The target was a recombinase from Spirochaetota, with this sequence: MKICSVASMPSAREKALKAFQRLRRYQCSDGNGIVRCISCGVSIEAKRCDGGHYEGRSNRATELENDNVWGQCKRCNGPLGGNTIAYRNRLIARIGLDRVERVEHMALAYRGDESALQLLSEVDAHRVKTKRTNKEYEQLAKAYTVLANQLAKEKCID

The starting binder was a nanobody of 124 residues: QVQLVESGGGLVQAGGSLRLSCAASRRGRFFFGMAWFRQAPGKEREFVAKINLVLDIITYGDSVKGRFTISRDKGKNTVYLQMDSLKPEDTAVYYCAAASPEYTSVSSKSFAYWGQGTQVTVSS

This is the structural model for those sequences.
């Protein structure tokens, strides 16, 4: 009987997403390692919260954007389906309408909205049009891990 | 607002050396990468070298491999370009560029922040 299995290996992209979401949780935390959920405002330990995507993680244009990933409690991210209306309202309050619209336009442009593409800066349009390679994802995963470990030590999180 | 300031350009004879530096004047923003590009008159902007400031991964353009060395100050957003064995073909305006916190390619379109440039002229 021939047996070949590689089904459990995470992709380079999935490694980068996991590392990025961890970094974002720690970046969102205060000096005591406490995050205020972006959607509902509840206080949570950074190690117990999610790095929640505003525009869904399947959108490769916004998947690794700082403005698109914030600390989010598991209730908002899971049972409440991301709690997107509250997310948007509090995100606008945090970073301003222009930065939220930038993320939304990037996501729309990735899905083929030409009007949204024309609103993007040259750098953001390039991000939308250009796929990351596995090598780029691997380097990002390593860099995010280094930065997250530094923050965890500084804030005594892990 | 991020400002990148290049220095160290000038006139040098072929075979000579120059050292360029680039300092970021704004703190509180981490750059994943800083890079050097150059542009000769009538030509497209060309990638010269970049460094990943988190992992210290270095990439060189083919035309400068073995002659140019990129380096950085630890703990600062300052990078250097040591340019040895200079040729008249190296004559260009040299630009410093920085990427936002994401790792980026060597394309000039991946860099959001740019300096004003410094002239390097290599005489024969």
């Amino acid at each position: 009987m021939k047996i070949c299995s590689v089904a459990s290996m995470p992709s380079a992209r999935e490694k980068a997403l996991k590392a990025f979401q961890r970094l974002r949780r720690y970046q969102c935390s205060d000096g005591n390692g406490i995050v205020r959920c972006i959607s509902c405002g509840v206080s949570i330990e950074a190690k117990r919260c999610d790095g929640g995507h505003y525009e869904g993680r399947s959108n490769r244009a916004t998947e690794l954007e700082n403005d698109n990933v914030w600390g989010q409690c598991k209730r908002c991210n899971g049972p409440l389906g991301g709690n997107t209306i509250a997310y948007r309202n509090r995100l606008i309050a945090r970073i301003g309408l222009d930065r939220v619209e930038r993320v939304e336009h990037m996501a729309l442009a990735y899905r083929g909205d030409e009007s949204a593409l024309q609103l993007l800066s040259e750098v953001d349009a390039h991000r939308v049009k250009t796929k990351r390679t596995n090598k780029e994802y691997e380097q990002l995963a390593k860099a995010y891990t280094v930065l997250a470990n530094q923050l965890a030590k500084e804030k005594c999180i892990d | 607002q991020v400002q990148l300031v290049e220095s160290g350009g000038g006139l040098v004879q072929a075979g000579g050396s120059l050292r360029l530096s680039c300092a970021a004047s704004r703190r509180g923003r981490f750059f994943f990468g800083m890079a050097w590009f150059r542009q000769a008159p009538g030509k497209e902007r060309e990638f010269v070298a970049k460094i990943n400031l988190v992992l210290d991964i270095i990439t060189y353009g083919d035309s400068v491999k073995g002659r140019f060395t990129i380096s950085r100050d630890k703990g600062k957003n300052t990078v250097y370009l040591q340019m040895d064995s200079l040729k008249p073909e190296d004559t260009a305006v040299y630009y410093c560029a920085a990427a936002s916190p994401e790792y980026t390619s060597v394309s000039s379109k991946s860099f959001a922040y740019w300096g004003q440039g410094t002239q390097v002229t290599v005489s024969s």

The site lay largely along a helical stretch of the target, where Leu140, Ala143, Tyr144, Val146 and Leu147 formed a mostly nonpolar face. The binder covered it with Phe32 of CDR1 and Val54 and Leu55 of CDR2. CDR3 met more polar ground: its Lys109 and Ser110 contacted target His126, and its Glu102 formed a salt bridge with target Arg132 while lying near the like-charged target Glu65. Residues are numbered sequentially along each chain, without an antibody numbering scheme. All structures and binding effects were predicted by computation, and none was measured.

In round 1, N52I+P101L+S110T scored below the starting design. The new Leu101 settled against target Tyr144 and Leu147, but binder Phe32 lost those same partners. Thr110 touched target His126 without the serine's hydrogen bond, and the salt bridge to target Arg132 disappeared. The added packing apparently did not repay these losses.

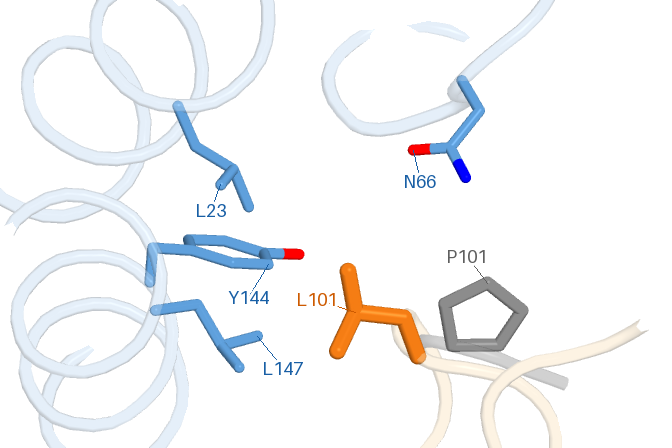
P101L beside target Leu23, Asn66, Tyr144 and Leu147, with the old side chain gray, the new one orange and target residues blue. Each close-up shows one of several predicted models, with close polar atoms joined by dashes; only those that persist from model to model count as bonds in the text.

Round 2 applied F32A+L55F+S107I+K109R to the starting design, and predicted affinity decreased sharply. No reliable binding geometry emerged. Alanine could hardly cover the surface that Phe32 had occupied on target Leu140, Ala143, Tyr144 and Leu147, a plausible cause that could not be separated from the other mutations.

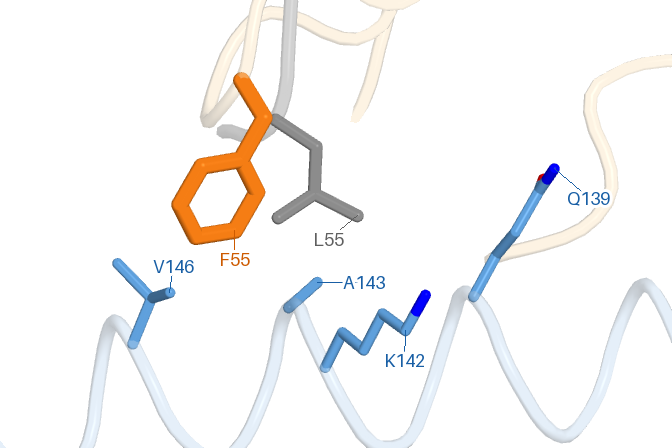
L55F overlaid on the earlier pose, near target Gln139, Lys142, Ala143 and Val146.

S100D+K109R+S110T, in round 3, was predicted to be harmful. It replaced the lysine and serine that held target His126 and put a charge at binder position 100, which had lacked a stable contact. The variant could not be placed with confidence, so the cause remained open.

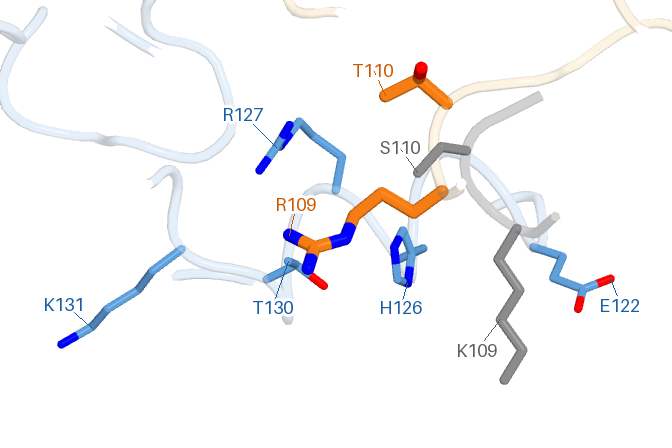
K109R+S110T overlaid on the earlier pose, near target Glu122, His126 and Arg127.

Round 4 tried P101L+E102G+K109R, which scored above the start and became the best design so far. Gly102 exchanged the salt bridge with target Arg132 for a backbone hydrogen bond, and the acid near target Glu65 was gone. Binder Tyr103 now hydrogen-bonded to that glutamate and leaned on target Arg127. Arg109 reached target Glu122 as well as His126, while Leu101 only grazed target Asn66, Tyr144 and Leu147, the last of which binder Phe32 released. Relief of charge repulsion may have contributed, although no mutation was tested alone.

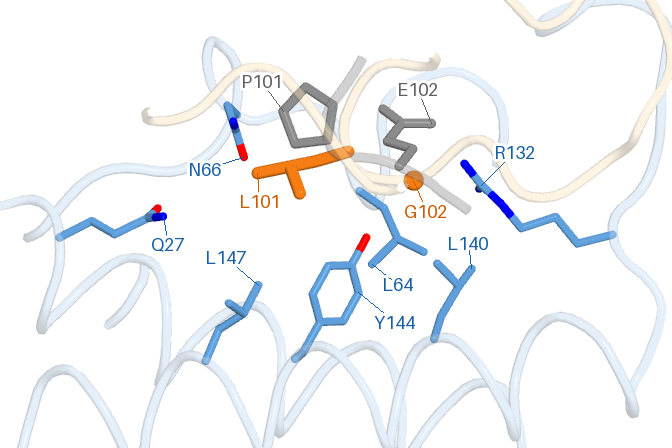
P101L+E102G among target Asn66, Arg132, Leu140, Tyr144 and Leu147.

With V54I+L55E+R109T, round 5 brought a large predicted loss. No dependable pose was found. Binder Val54 had rested on target Ala143, Val146 and Leu147, and Leu55 on target Lys142 and Ala143. A glutamate may have been costly to bury there despite the nearby lysine, and threonine lacked the reach of Arg109 toward target Glu122 and His126.

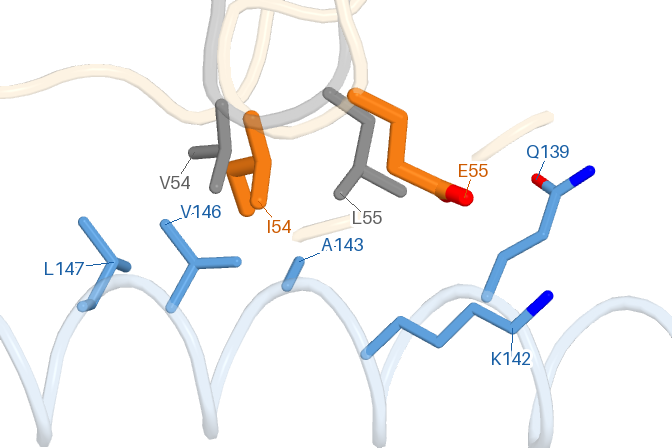
V54I+L55E overlaid on the earlier pose, beside target Lys142, Ala143, Val146 and Leu147.

In round 6, F30D+F32M+N52I+S110T increased predicted affinity and was carried forward. Flexible Met32 kept the phenylalanine's contacts with target Leu140, Ala143 and Tyr144, Ile52 added packing against target Gln139, and position 30 still had no lasting contact. Binder Ser100 and Thr110 gained hydrogen bonds to target Arg127, the latter through backbone, and Leu101 gained a backbone hydrogen bond to target Tyr144. These gains seemed to outweigh the loss of contacts from binder Thr104 to target Glu136 and from binder Arg109 to target Glu122. N52I and S110T had also been part of the loss in round 1, so their value may have depended on their company.

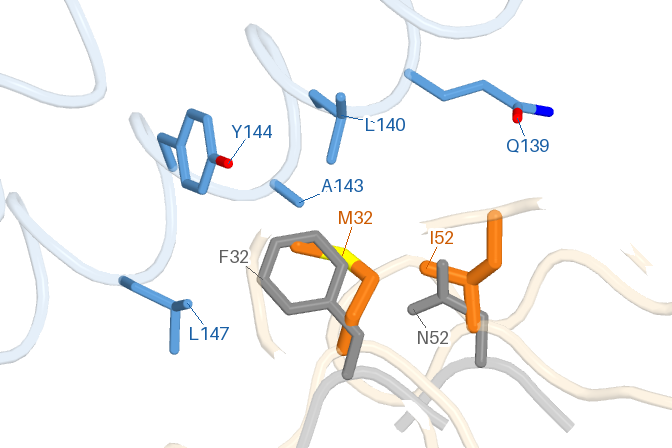
F32M+N52I against target Gln139, Leu140, Ala143 and Tyr144.

L101V+A112G, in round 7, scored far below the best design so far. Val101 kept the backbone bond to target Tyr144, and position 112 remained at the fringe of the interface. Elsewhere, binder Leu55 gained target Gln139, but binder Arg29 lost a salt bridge with target Glu154 and Ser100 lost its bond to target Arg127. A β-branched valine and a flexible glycine may have changed how the loop sat.

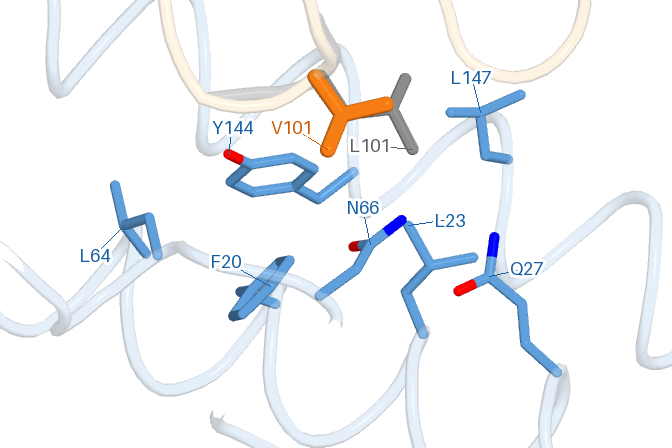
L101V surrounded by target Leu23, Asn66, Tyr144 and Leu147.

Round 8 introduced L55M+G102Y, which was expected to hurt badly. The complex was too uncertain for its contacts to be read. Gly102 had made a backbone bond to target Arg132, an approach that a bulky ring might obstruct, though replacing Leu55 against target Lys142 and Ala143 could also have mattered.

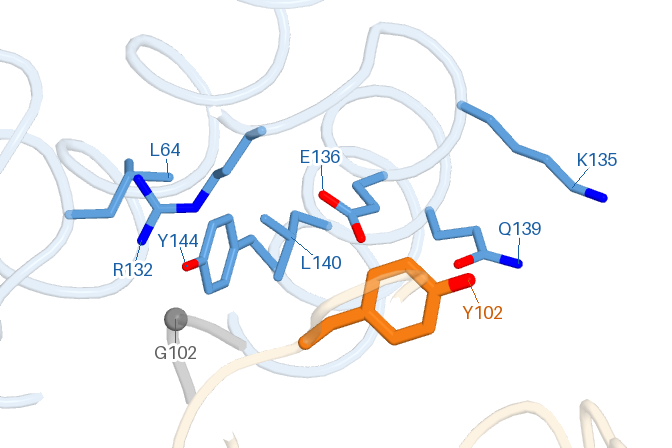
G102Y overlaid on the earlier pose, among target Arg132, Glu136, Gln139 and Leu140.

For M32F+L101F+Y103A in round 9, predicted affinity decreased steeply. Phe101 lay against target Phe20, Leu23, Tyr144 and Leu147, but the restored Phe32 made no stable contact. As in round 1, the two positions may have competed for one surface. Ala103 gave up the tyrosine's hold on target Glu65 and Arg127, and binder Ser100 and Thr110 also lost their bonds to that arginine. Broader nonpolar contact apparently could not replace the polar network.

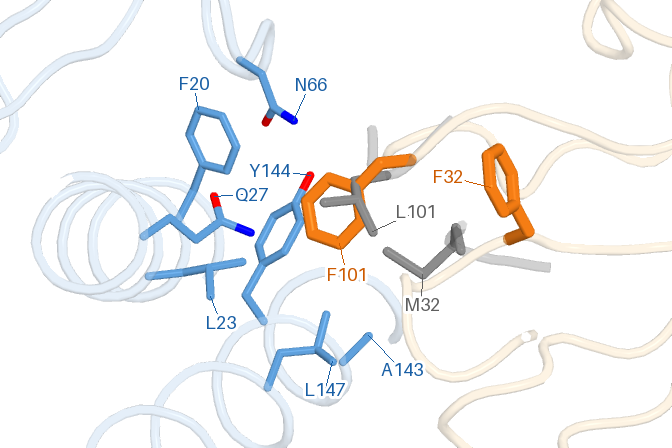
M32F+L101F with target Phe20, Leu23, Ala143, Tyr144 and Leu147.

Round 10, G33S+S100D, yielded a predicted gain, and both mutations were kept. Where Ser100 had hydrogen-bonded to target Arg127, Asp100 formed a salt bridge, pairing its carboxylate with the positive guanidinium group. Position 33 had no stable target contact before or after, so the charge pair was the likelier explanation, although Ser33 could have acted indirectly. S100D had been part of a loss in round 3, before position 100 had engaged this arginine.

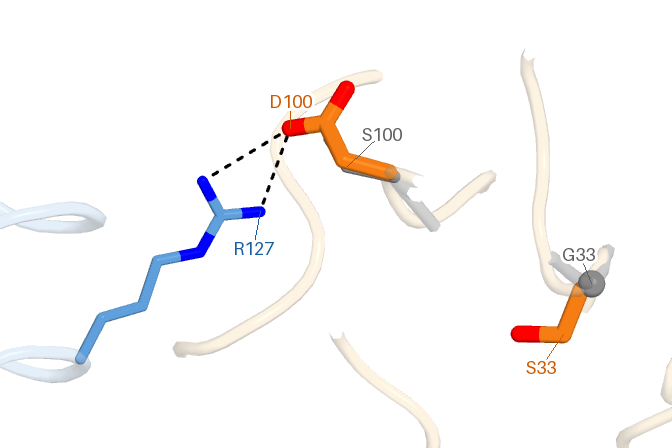
G33S+S100D shown with target Arg127.

In round 11, L55I+Y103D+S105T+A112M was predicted to be very harmful. No trustworthy pose remained. Aspartate removed the ring that had rested on target Arg127 and put a negative charge where Tyr103 had bonded to target Glu65. Repulsion was a reasonable suspect, but the other mutations could have shared the blame.

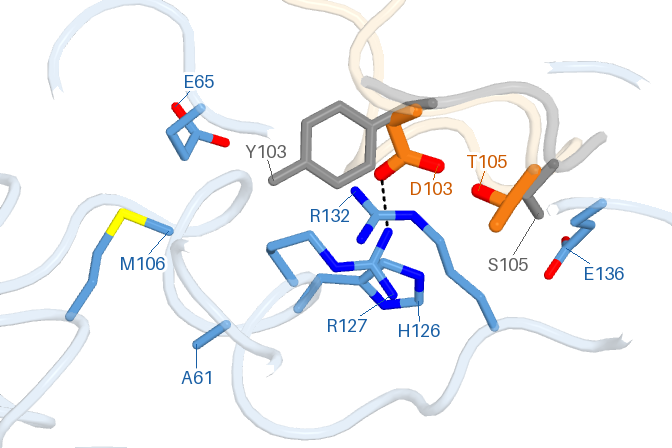
Y103D+S105T near target Glu65, Arg127, Arg132 and Glu136.

M32A+G102L+T110I followed in round 12 and scored far below the best design so far. The binder shifted, and none of the mutated positions held on to the target. Hydrogen bonds from binder Leu101 to target Tyr144 and from binder Tyr103 to target Glu65 vanished, while binder Ile57 gained packing on target Gln139. Shrinking a nonpolar anchor while enlarging the glycine probably disturbed the whole fit.

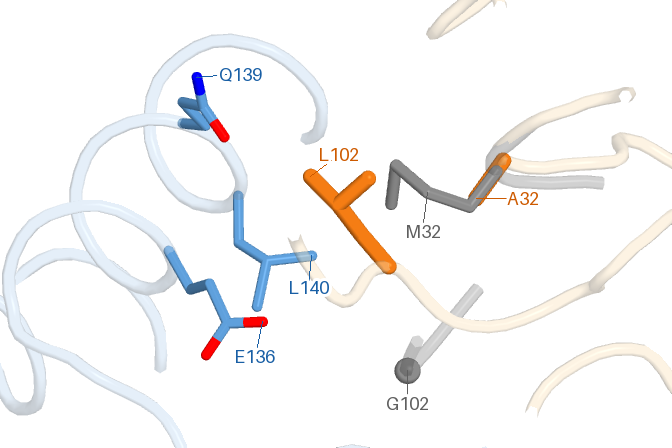
M32A+G102L near target Glu136, Gln139 and Leu140, with the old binder overlaid on the new pose.

Round 13 tested L101Y+A112V, and predicted affinity decreased. Tyr101 retained the backbone bond to target Tyr144 and added packing on Leu147, while Val112, like the alanine, only brushed target Val123 and Arg127. Binder Thr104 gained a hydrogen bond to target Gln139, but Arg29 lost its salt bridge with target Glu154. These mixed changes did not clearly explain the result.

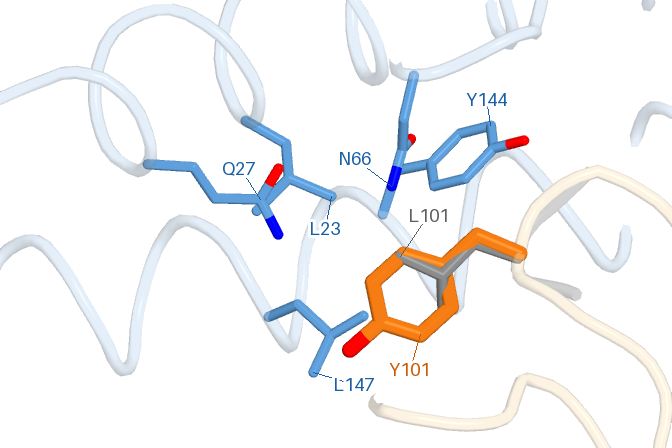
L101Y beside target Leu23, Gln27, Asn66, Tyr144 and Leu147.

In round 14, D100E+G102L+T104S+S105N produced a large predicted loss. The longer Glu100 still paired with target Arg127 but came close to the negative target Glu65. Leu102 traded the backbone bond to target Arg132 for packing on Gln139 and Leu140, Ser104 moved from target Leu140 to Glu136, and position 105 stayed marginal. Binder Met32 lost target Leu140 and Ala143, and the binder's Arg29 salt bridge broke. Both repulsion and crowding may have contributed.

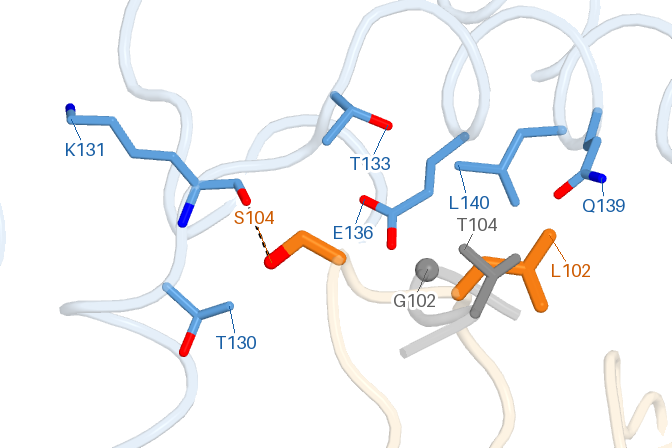
G102L+T104S near target Glu136, Gln139 and Leu140, with the old binder overlaid on the new pose.

D100E+T104Y, in round 15, was expected to hurt. Glu100 kept the salt bridge with target Arg127, this time with no evident approach to Glu65. Tyr104 spread across target Glu136, Gln139 and Leu140, where threonine had rested on Leu140 alone. However, target Tyr144 lost both its packing with binder Met32 and its backbone bond with binder Leu101, suggesting that the larger side chains had unsettled their neighbors.

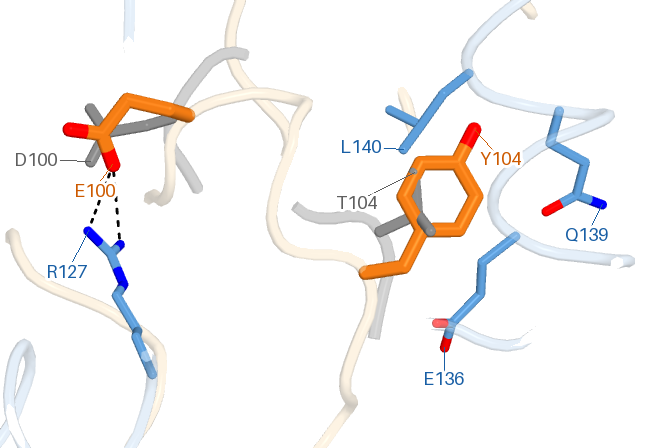
D100E+T104Y with target Arg127, Glu136, Gln139 and Leu140.

The best design overall came from round 10. It carried F30D+F32M+G33S+N52I+S100D+P101L+E102G+K109R+S110T, scored far above the start and had a confidently predicted interface. Its sequence was: QVQLVESGGGLVQAGGSLRLSCAASRRGRDFMSMAWFRQAPGKEREFVAKIILVLDIITYGDSVKGRFTISRDKGKNTVYLQMDSLKPEDTAVYYCAAADLGYTSVSSRTFAYWGQGTQVTVSS

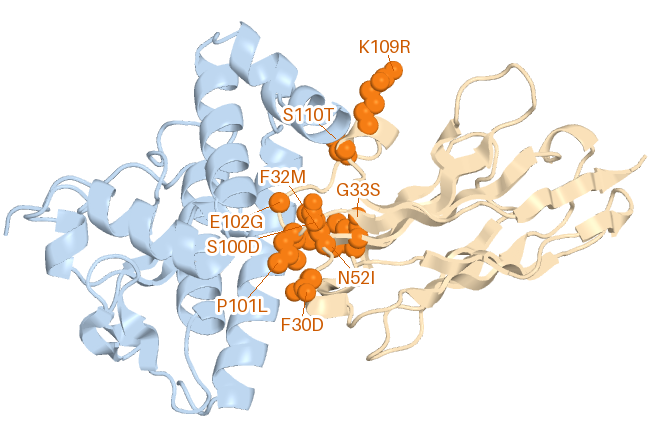
The whole final complex, with the target pale blue, the binder pale orange and side chains that differ from the start as orange spheres.

Across the rounds, the predictions favored nonpolar cover for the target helix from Gln139 to Leu147, supplied by binder Met32, Ile52, Val54 and Leu55, with a compact Thr104 against target Leu140. Binder Arg29 added a salt bridge to target Glu154. In CDR3, they favored a short acid at 100 for target Arg127, leucine at 101 with its backbone bond to target Tyr144, glycine at 102 beside target Arg132, and tyrosine at 103 to link target Glu65 and Arg127. Binder Arg109 and Thr110 completed the hold on target His126 and Arg127.

The predictions disfavored variants with alanine at binder position 32, an acid at 55, a bulky replacement for Gly102, loss of Tyr103, or negative charge near target Glu65. Aromatic rings at 101 or 104 added local packing, but established contacts were lost elsewhere. Since mutations always came in groups, each preference was an inference. Together they pointed to a binder that covers the nonpolar helix while leaving the polar network around target Arg127 intact.